Scientist: The target is human uteroglobin: EICPSFQRVIETLLMDTPSSYEAAMELFSPDQDMREAGAQLKKLVDTLPQKPRESIIKLMEKIAQSSLCN
The starting antibody Fv, numbered sequentially along its heavy chain (HC) and light chain (LC), is: VH: QVQLQQSGPRLVRPSQTLSLTCAISGDSISSTIVRLSWIRQSPSRGLEWLGRTNQRSSWFDDYAVSVKSRITVNPDTSRNQFTLQLNSVTPEDTALYYCARVVIILKPGPTYEYYWGQGTLVTVSS VL: QSALTQPASVSGSPGQSITISCTGTSSEVRISQAISWYQQHPDKAPKVLLYEVSERPSGVSSRFSGSKSGNTASLTISGLQAEDQADYHCSSILWTTKYVFGGGTKLTVL

The predicted pose of the binder on its target:
């Protein structure tokens, strides 16, 4: 089963603000390089058009519900 | 001029299911970043978050541990509304129930827009 | 169960500044950016005053400001006015993604 704190990181990456994403990531004590890479990733994700963003959200749901992860 | 209008019964008998509806007007549900929540308030417990749903994916749905076995929050995008179902109610479920909608806006800069329903006082008694 | 602690009541005179505290665990406050404050007048729905510790939604007066230090978040109301008399609630998101509220603070304007 997927860790709720990691689920929060994915939720904030795809569906919330950069500051919420940064706060969720802080639960895992990232070093400086991890923070910078995460911020760059968030910036790119936030440029996605609606359809690709929705598709990624659906893919994450599919993964979470898969017997491979449960 | 976005408004959330609640509807549902004011009196529910113990063991029955409490069902409330929150209708959204003055806004399109075309936004992909929306959280839809139910919150209740009682003198003994104050404000209590019950759960939330996202219009696009149930994976991010979440519910308070205290009600998780009895609660469902369902979006209905075709009617621009969402519902609360709370099964097997007891007098401890007597409270003022609110629905809430949060729109997360990423461009041009990140911000939130908050909308609350007017509240529905639900009494659970015989 | 609520993990956030607020004083039960606070009072102040018009024109004064007052501060309402919201104390919790490290995961609830110190490292959380998802701290919000709500104002609730009698028989009204809560109104969001601040989100993400210190950000004000459109239409909220700059007299309301927020901060956090260690495990305590704070709401400061400057230039206190009679209409500020209300209940004030804080909230946070736990590391397990659950929302929690403080017990609320009744502000009386004398």
């Amino acid at each position: 089963e997927i860790c709720p704190s990691f689920q929060r990181v994915i939720e904030t990456l795809l569906m919330d603000t950069p500051s919420s994403y940064e706060a969720a990531m802080e639960l895992f004590s990232p070093d400086q390089d991890m923070r910078e890479a995460g911020a760059q990733l968030k910036k790119l994700v936030d440029t996605l058009p609606q359809k690709p963003r929705e598709s990624i959200i659906k893919l994450m749901e599919k993964i979470a519900q898969s017997s491979l992860c449960n | 001029q976005v408004q959330l209008q609640q509807s549902g019964p004011r009196l529910v008998r113990p063991s029955q299911t409490l069902s409330l509806t929150c209708a959204i007007s003055g806004d399109s549900i075309s936004s992909t970043i929306v959280r839809l929540s139910w919150i209740r308030q009682s003198p003994s417990r104050g404000l209590e978050w019950l759960g939330r749903t996202n219009q696009r994916s149930s994976w991010f749905d979440d519910y308070a541990v205290s009600v998780k076995s009895r609660i469902t929050v369902n979006p209905d995008t075709s009617r621009n509304q969402f519902t609360l179902q709370l099964n097997s109610v007891t007098p401890e479920d007597t409270a003022l129930y609110y629905c809430a909608r949060v729109v997360i806006i990423l461009k041009p800069g990140p911000t939130y827009e908050y909308y609350w329903g007017q509240g529905t006082l639900v009494t659970v008694s015989s | 169960q609520s993990a956030l602690t607020q004083p039960a009541s606070v009072s102040g005179s018009p024109g004064q500044s007052i501060t309402i505290s919201c104390t919790g665990t490290s995961s609830e406050v110190r490292i959380s950016q998802a701290i919000s404050w709500y104002q609730q007048h009698p028989d009204k729905a809560p109104k969001v005053l601040l989100y993400e510790v210190s950000e004000r939604p459109s239409g909220v007066s700059s007299r309301f400001s927020g901060s956090k230090s260690g495990n305590t978040a704070s709401l400061t109301i400057s230039g206190l006015q009679a209409e500020d008399q209300a209940d004030y609630h804080c909230s946070s998101i736990l590391w397990t993604t659950k929302y929690v509220f403080g017990g609320g603070t009744k502000l009386t304007v004398l």

Colleague: All the structures and outcomes we discuss are computed predictions, unverified by measurement.

Scientist: The first mutant has HC S to N at position 57 and LC Q to H at position 33. True or false: it impairs recognition.

Colleague: False; predicted recognition holds steady, so the start remains the current lead. HC S57 hydrogen-bonds to target E61, whereas asparagine rests against E61 and bonds to the backbone of target I57. LC residue 33 keeps target A23 and trades S19 for E26.

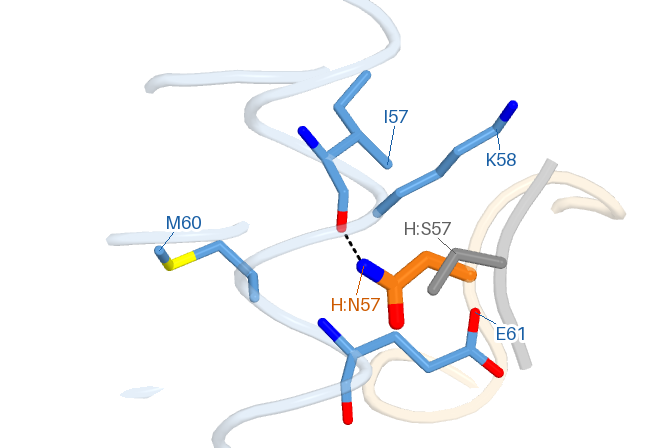
HC S to N at position 57, with the old side chain gray, the new one orange, and target I57 and E61 blue. Each close-up shows one of several predicted models, with close polar atoms joined by dashes; the text counts only contacts that most of the models share.

Scientist: What is expected of HC K to G at position 107 with LC W to F at position 95?

Colleague: Binding is likely comparable, and neither is kept. HC K107 only grazes target D46 and T47, so glycine has little to lose. LC F95 drops tryptophan's backbone hydrogen bond to target S5, but still lays an aromatic ring against target L27.

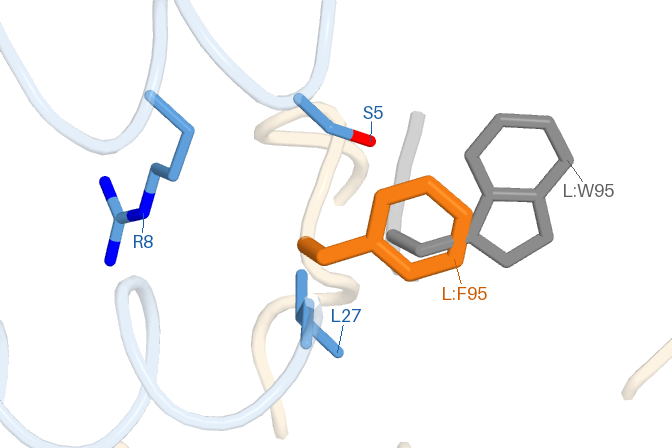
LC W to F at position 95, beside target S5, R8 and L27.

Scientist: Should HC I to V at position 33 with LC I to Y at position 31 be avoided?

Colleague: Yes, predicted binding drops sharply. HC I33 sits against target M15, and LC I31 brushes target A23 and L27. The mutant cannot be placed reliably. Valine may cover the methionine less well, or tyrosine may crowd its site, but neither is tested alone.

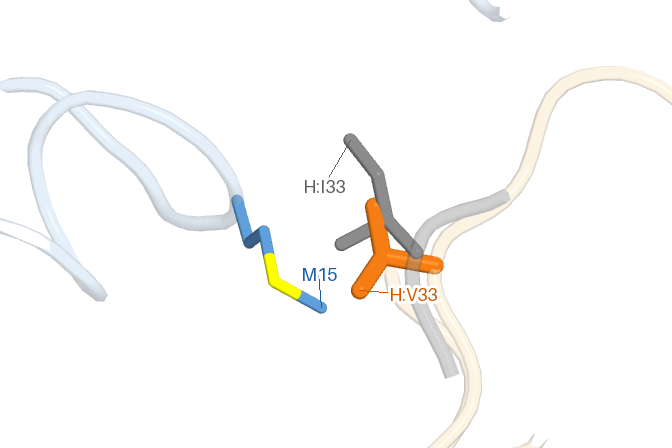
HC I to V at position 33, with target M15.

Scientist: How would you classify HC K to N at position 107 with LC E to K at position 55?

Colleague: As slightly affinity-enhancing in the prediction, so both enter the current lead. HC N107 replaces lysine's glancing contact with a hydrogen bond to the backbone of target D46. LC residue 55 has no lasting contact in either form. The bond may help, but so may the redistributed charge.

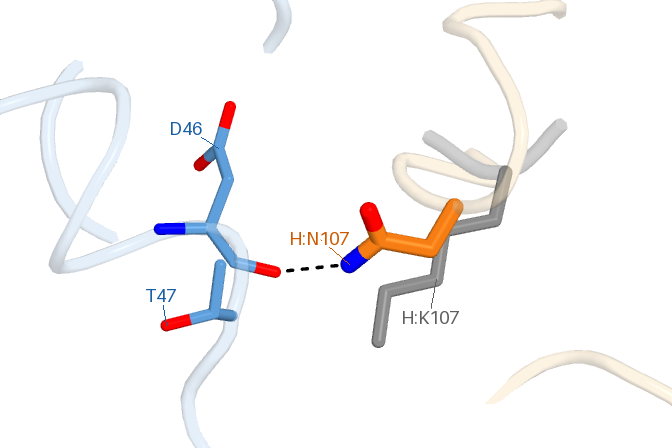
HC K to N at position 107, near target D46 and T47.

Scientist: True or false: HC S to L at position 57 impairs recognition.

Colleague: False; modelled recognition is about the same, and serine stays. Leucine gives up the hydrogen bond to target E61 and leans on target I57, while HC R56 loses its salt bridge to target E54. Nonpolar packing may offset the polar losses.

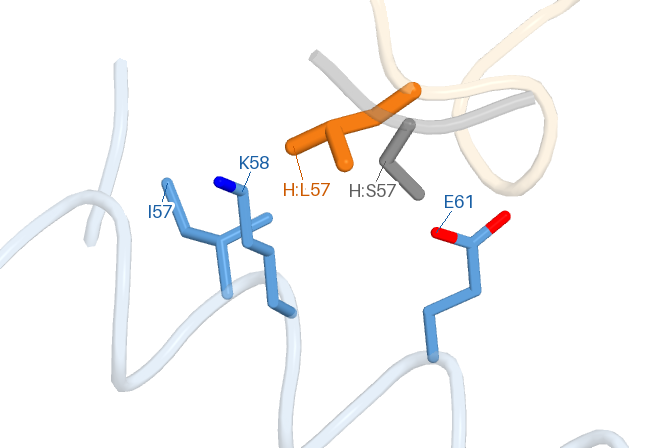
HC S to L at position 57, with target I57, K58 and E61.

Scientist: How does HC R to H at position 56 compare with the current lead?

Colleague: It likely binds comparably and is not adopted. Histidine still lies against target E54 but lacks arginine's salt bridge. That bridge may be dispensable, although a new one between HC D62 and target R8 could compensate.

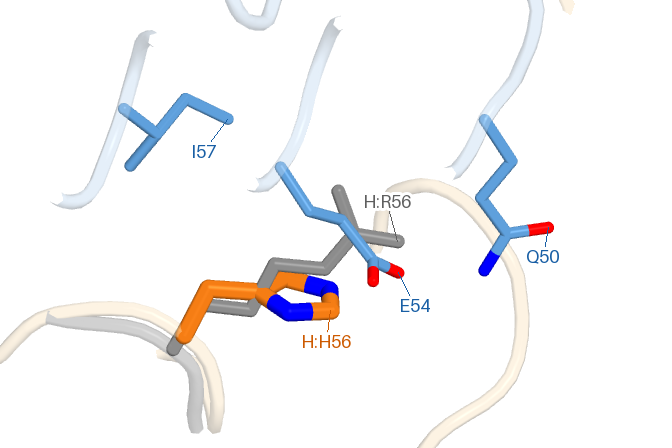
HC R to H at position 56, beside target Q50, E54 and I57.

Scientist: Should HC P to G at position 110 be avoided?

Colleague: No, it boosts predicted binding and is carried forward. Proline, in the third HC loop, rests on target T17 and P18, which glycine hardly reaches. HC N107 loses its hydrogen bond, but HC L106 and Y112 both settle against target D16. Glycine's flexibility may let these neighbours fit better.

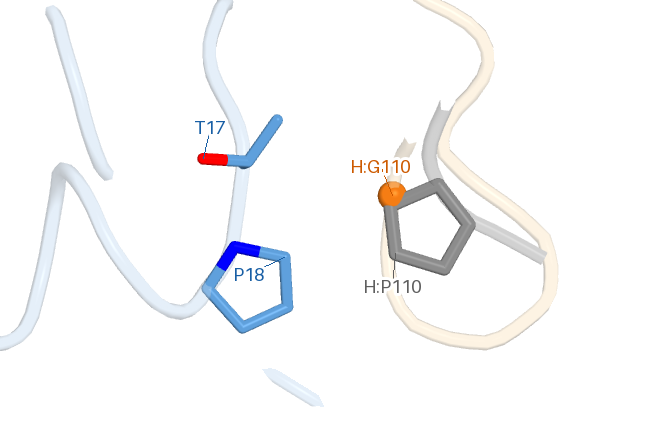
HC P to G at position 110, next to target T17 and P18.

Scientist: Is LC T to K at position 96 affinity-enhancing, affinity-reducing or neutral?

Colleague: Neutral, by prediction, so threonine stays. Threonine makes no consistent contact, while lysine reaches target P4 but brings its positive charge near target R8. Added contact and repulsion may cancel.

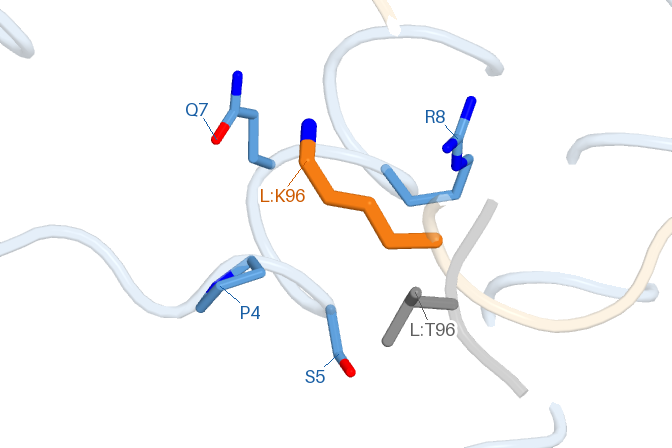
LC T to K at position 96, with target P4 and R8.

Scientist: True or false: HC R to Q at position 56 impairs recognition.

Colleague: False; recognition is expected to improve slightly, and this becomes the current lead. Glutamine loses the salt bridge to target E54 and only skims E54 and M15, while HC T32 gains contact with target Q50. As with histidine, the bridge seems unnecessary, though the contacts do not clearly explain the gain.

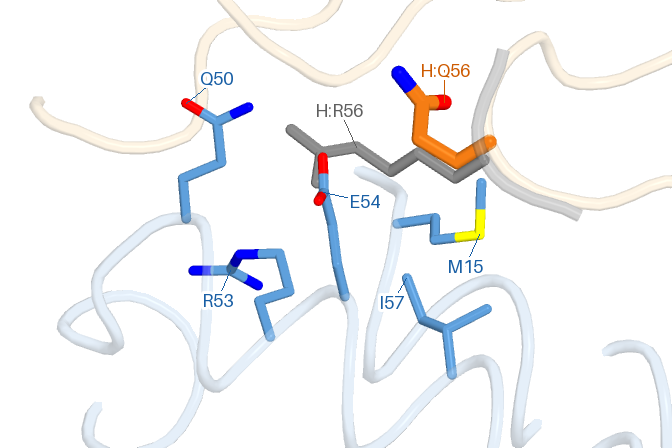
HC R to Q at position 56, among target M15, Q50 and E54.

Scientist: What is the expected outcome of HC W to S at position 59?

Colleague: Binding is likely impaired, so the current lead stands. This tryptophan in the second HC loop spans target Q7, I10, M60, E61 and A64, with a backbone hydrogen bond to Q7. Serine retains only E61 and bonds to target Q65. A small polar group probably suits this partly hydrophobic helical surface poorly.

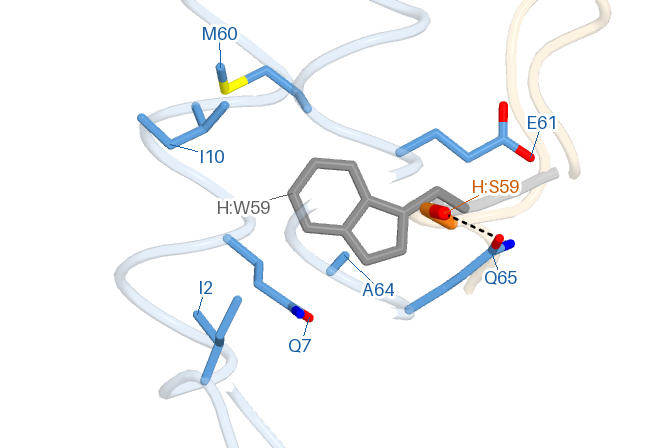
HC W to S at position 59, with target Q7, I10, M60, E61 and Q65.

Scientist: Should LC I to R at position 93 with LC T to L at position 96 be avoided?

Colleague: Not necessarily; the pair is predicted to be neutral, and is not kept. LC I93 scarcely meets target R8, whereas arginine forms a salt bridge with target D16 at the price of nearing R8's like charge. LC L96 newly contacts target P4, S5, R8 and L27, yet the added contacts bring no net benefit.

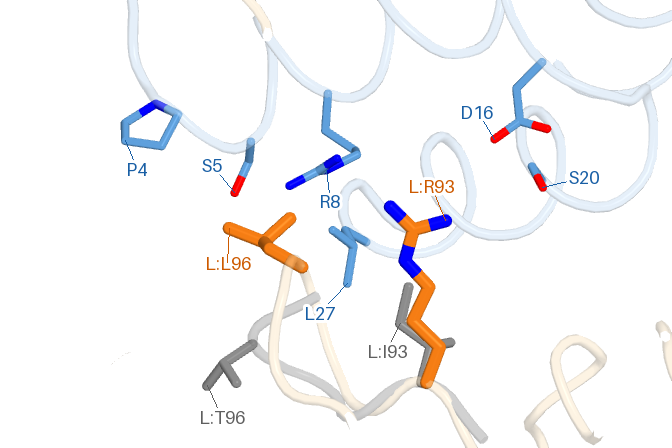
LC I to R at position 93 and T to L at position 96, with the old binder overlaid on the new pose, near target P4, R8, D16 and L27.

Scientist: Classify HC T to G at position 32 with HC W to G at position 59.

Colleague: Strongly affinity-reducing in the prediction, and discarded. The substitutions remove the side chain touching target Q50 and the ring covering target I10 and M60. No dependable bound arrangement emerges, perhaps because both supports go at once.

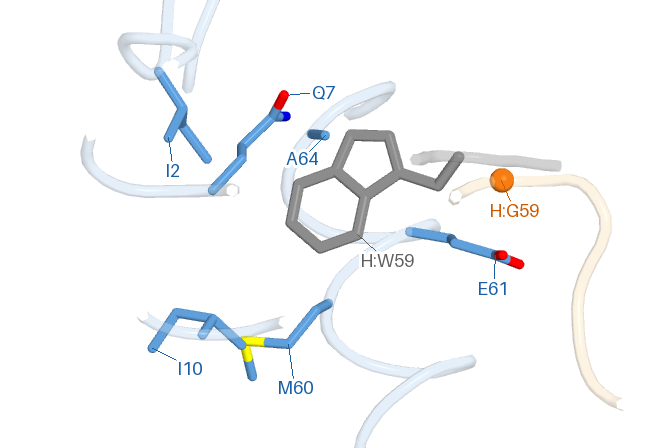
HC W to G at position 59, facing target Q7, I10, M60 and A64.

Scientist: True or false: HC W to G at position 59 with LC Q to Y at position 33 impairs recognition.

Colleague: False; computed recognition stays level, and the current lead is unchanged. In place of tryptophan's broad packing, HC G59 makes only a backbone hydrogen bond to target E61, while HC F60 picks up target M60. LC Y33 leaves target S19, keeps A23, and adds S20 and a hydrogen bond to R8. These gains may make up for the missing ring.

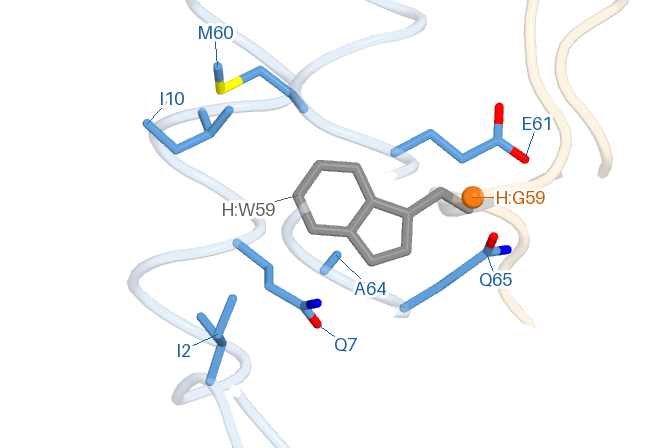
HC W to G at position 59, with target I10, M60, E61 and Q65.

Scientist: What is expected of HC R to L at position 52 with LC E to S at position 52?

Colleague: Binding is likely much impaired, so neither is kept. In the current lead, HC R52 lies near target R8 and LC E52 near target D16, both like-charge pairings. But LC E52 also hydrogen-bonds to target T17 and S19, which a shorter serine might not reach. With no trustworthy structure for the mutant, either substitution could be responsible.

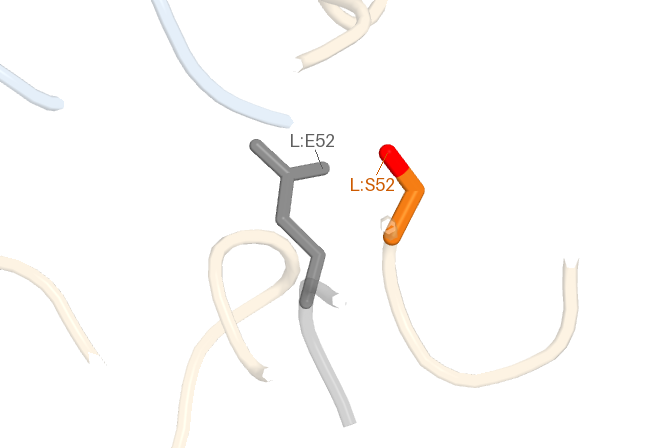
LC E to S at position 52, with the old binder overlaid on the new pose and no target residue close enough to draw.

Scientist: Should HC W to L at position 59 with LC T to L at position 96 be avoided?

Colleague: No, modelled binding improves, and both join the current lead. HC L59 keeps target M60 and E61 while releasing Q7, I10 and A64. LC residue 96 makes no stable contact before or after, and LC E52 no longer sits close to target D16. A compact hydrophobic side chain may fit well against M60, but the gain belongs to the pair.

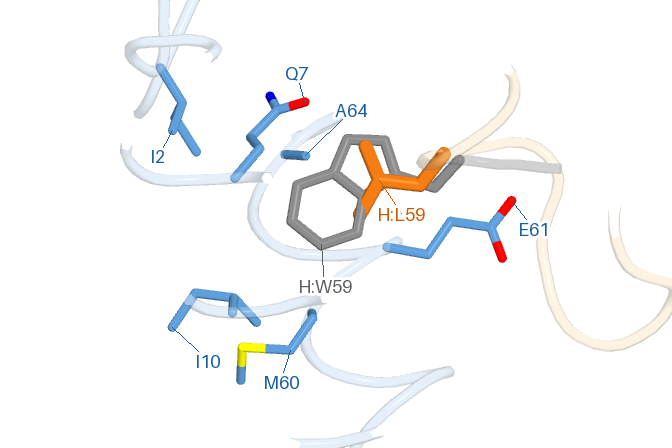
HC W to L at position 59, beside target I10, M60, E61 and A64.

Scientist: How would you classify HC S to H at position 57 with HC Y to N at position 112?

Colleague: As strongly affinity-reducing by prediction, so it is set aside. HC S57 bonds to target E61, while HC Y112 bonds to target D16 and S20 and lies against D16 and T17. The mutant's placement is uncertain. Since position 57 tolerates asparagine and leucine, I suspect the lost tyrosine, though histidine could contribute.

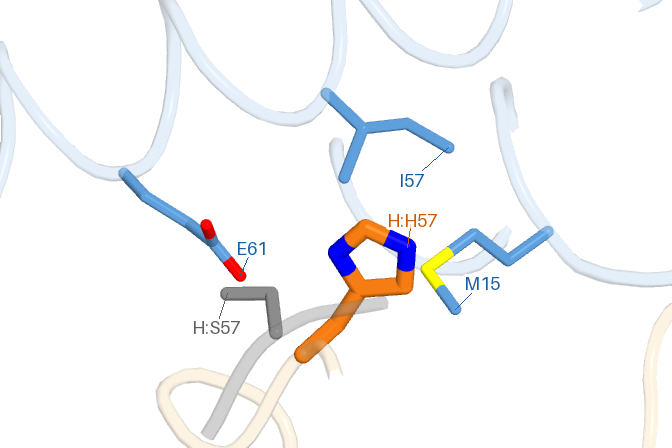
HC S to H at position 57, with target M15, I57 and E61.

Scientist: True or false: LC L to F at position 96 impairs recognition.

Colleague: False; predicted recognition is similar, and leucine stays. Phenylalanine reaches target R8, T12 and A24, where leucine has no steady partner. The contacts do not explain why this brings no gain.

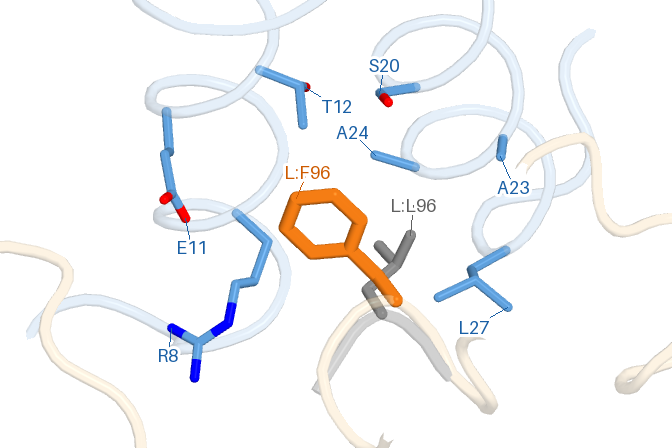
LC L to F at position 96, near target R8, T12 and A24.

Scientist: Which design comes out best overall?

Colleague: The one carrying HC Q56, L59, N107 and G110 with LC K55 and L96. It is predicted to bind far better than the start, with moderate confidence in its interface: VH: QVQLQQSGPRLVRPSQTLSLTCAISGDSISSTIVRLSWIRQSPSRGLEWLGRTNQQSSLFDDYAVSVKSRITVNPDTSRNQFTLQLNSVTPEDTALYYCARVVIILNPGGTYEYYWGQGTLVTVSS VL: QSALTQPASVSGSPGQSITISCTGTSSEVRISQAISWYQQHPDKAPKVLLYEVSKRPSGVSSRFSGSKSGNTASLTISGLQAEDQADYHCSSILWLTKYVFGGGTKLTVL

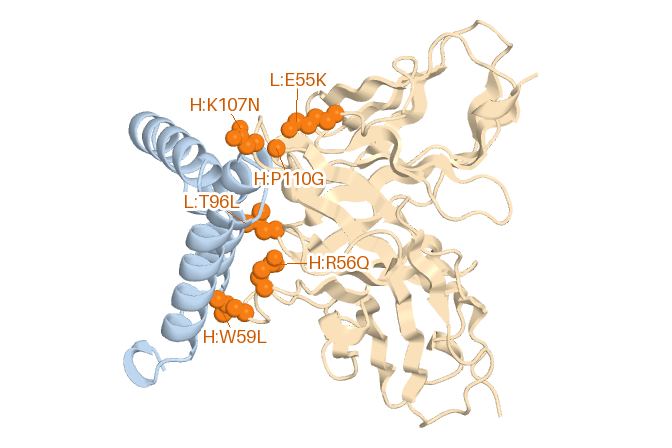
The whole final complex, with the target pale blue, the binder pale orange and side chains that differ from the start as orange spheres.

Scientist: So what does this target want from a binder?

Colleague: The predictions favor hydrophobic cover on its helices: HC I33 on target M15, HC F60 on target I10 and M15, and HC L59 on target M60. Around target D16 to S20, they favor polar partners with reach: HC Y112 and LC E52 for hydrogen bonds, and HC R35 for a salt bridge. HC R52 adds a bridge to target E11. These roles are inferred from contacts and paired substitutions.

Single substitutions support glycine at HC 110 and, slightly, neutral glutamine at HC 56. Extra contacts from LC 96 earn little. The predictions argue against serine at HC 59, and against the paired changes that disturb HC I33 with LC I31, HC T32 with HC W59, HC R52 with LC E52, or HC S57 with HC Y112.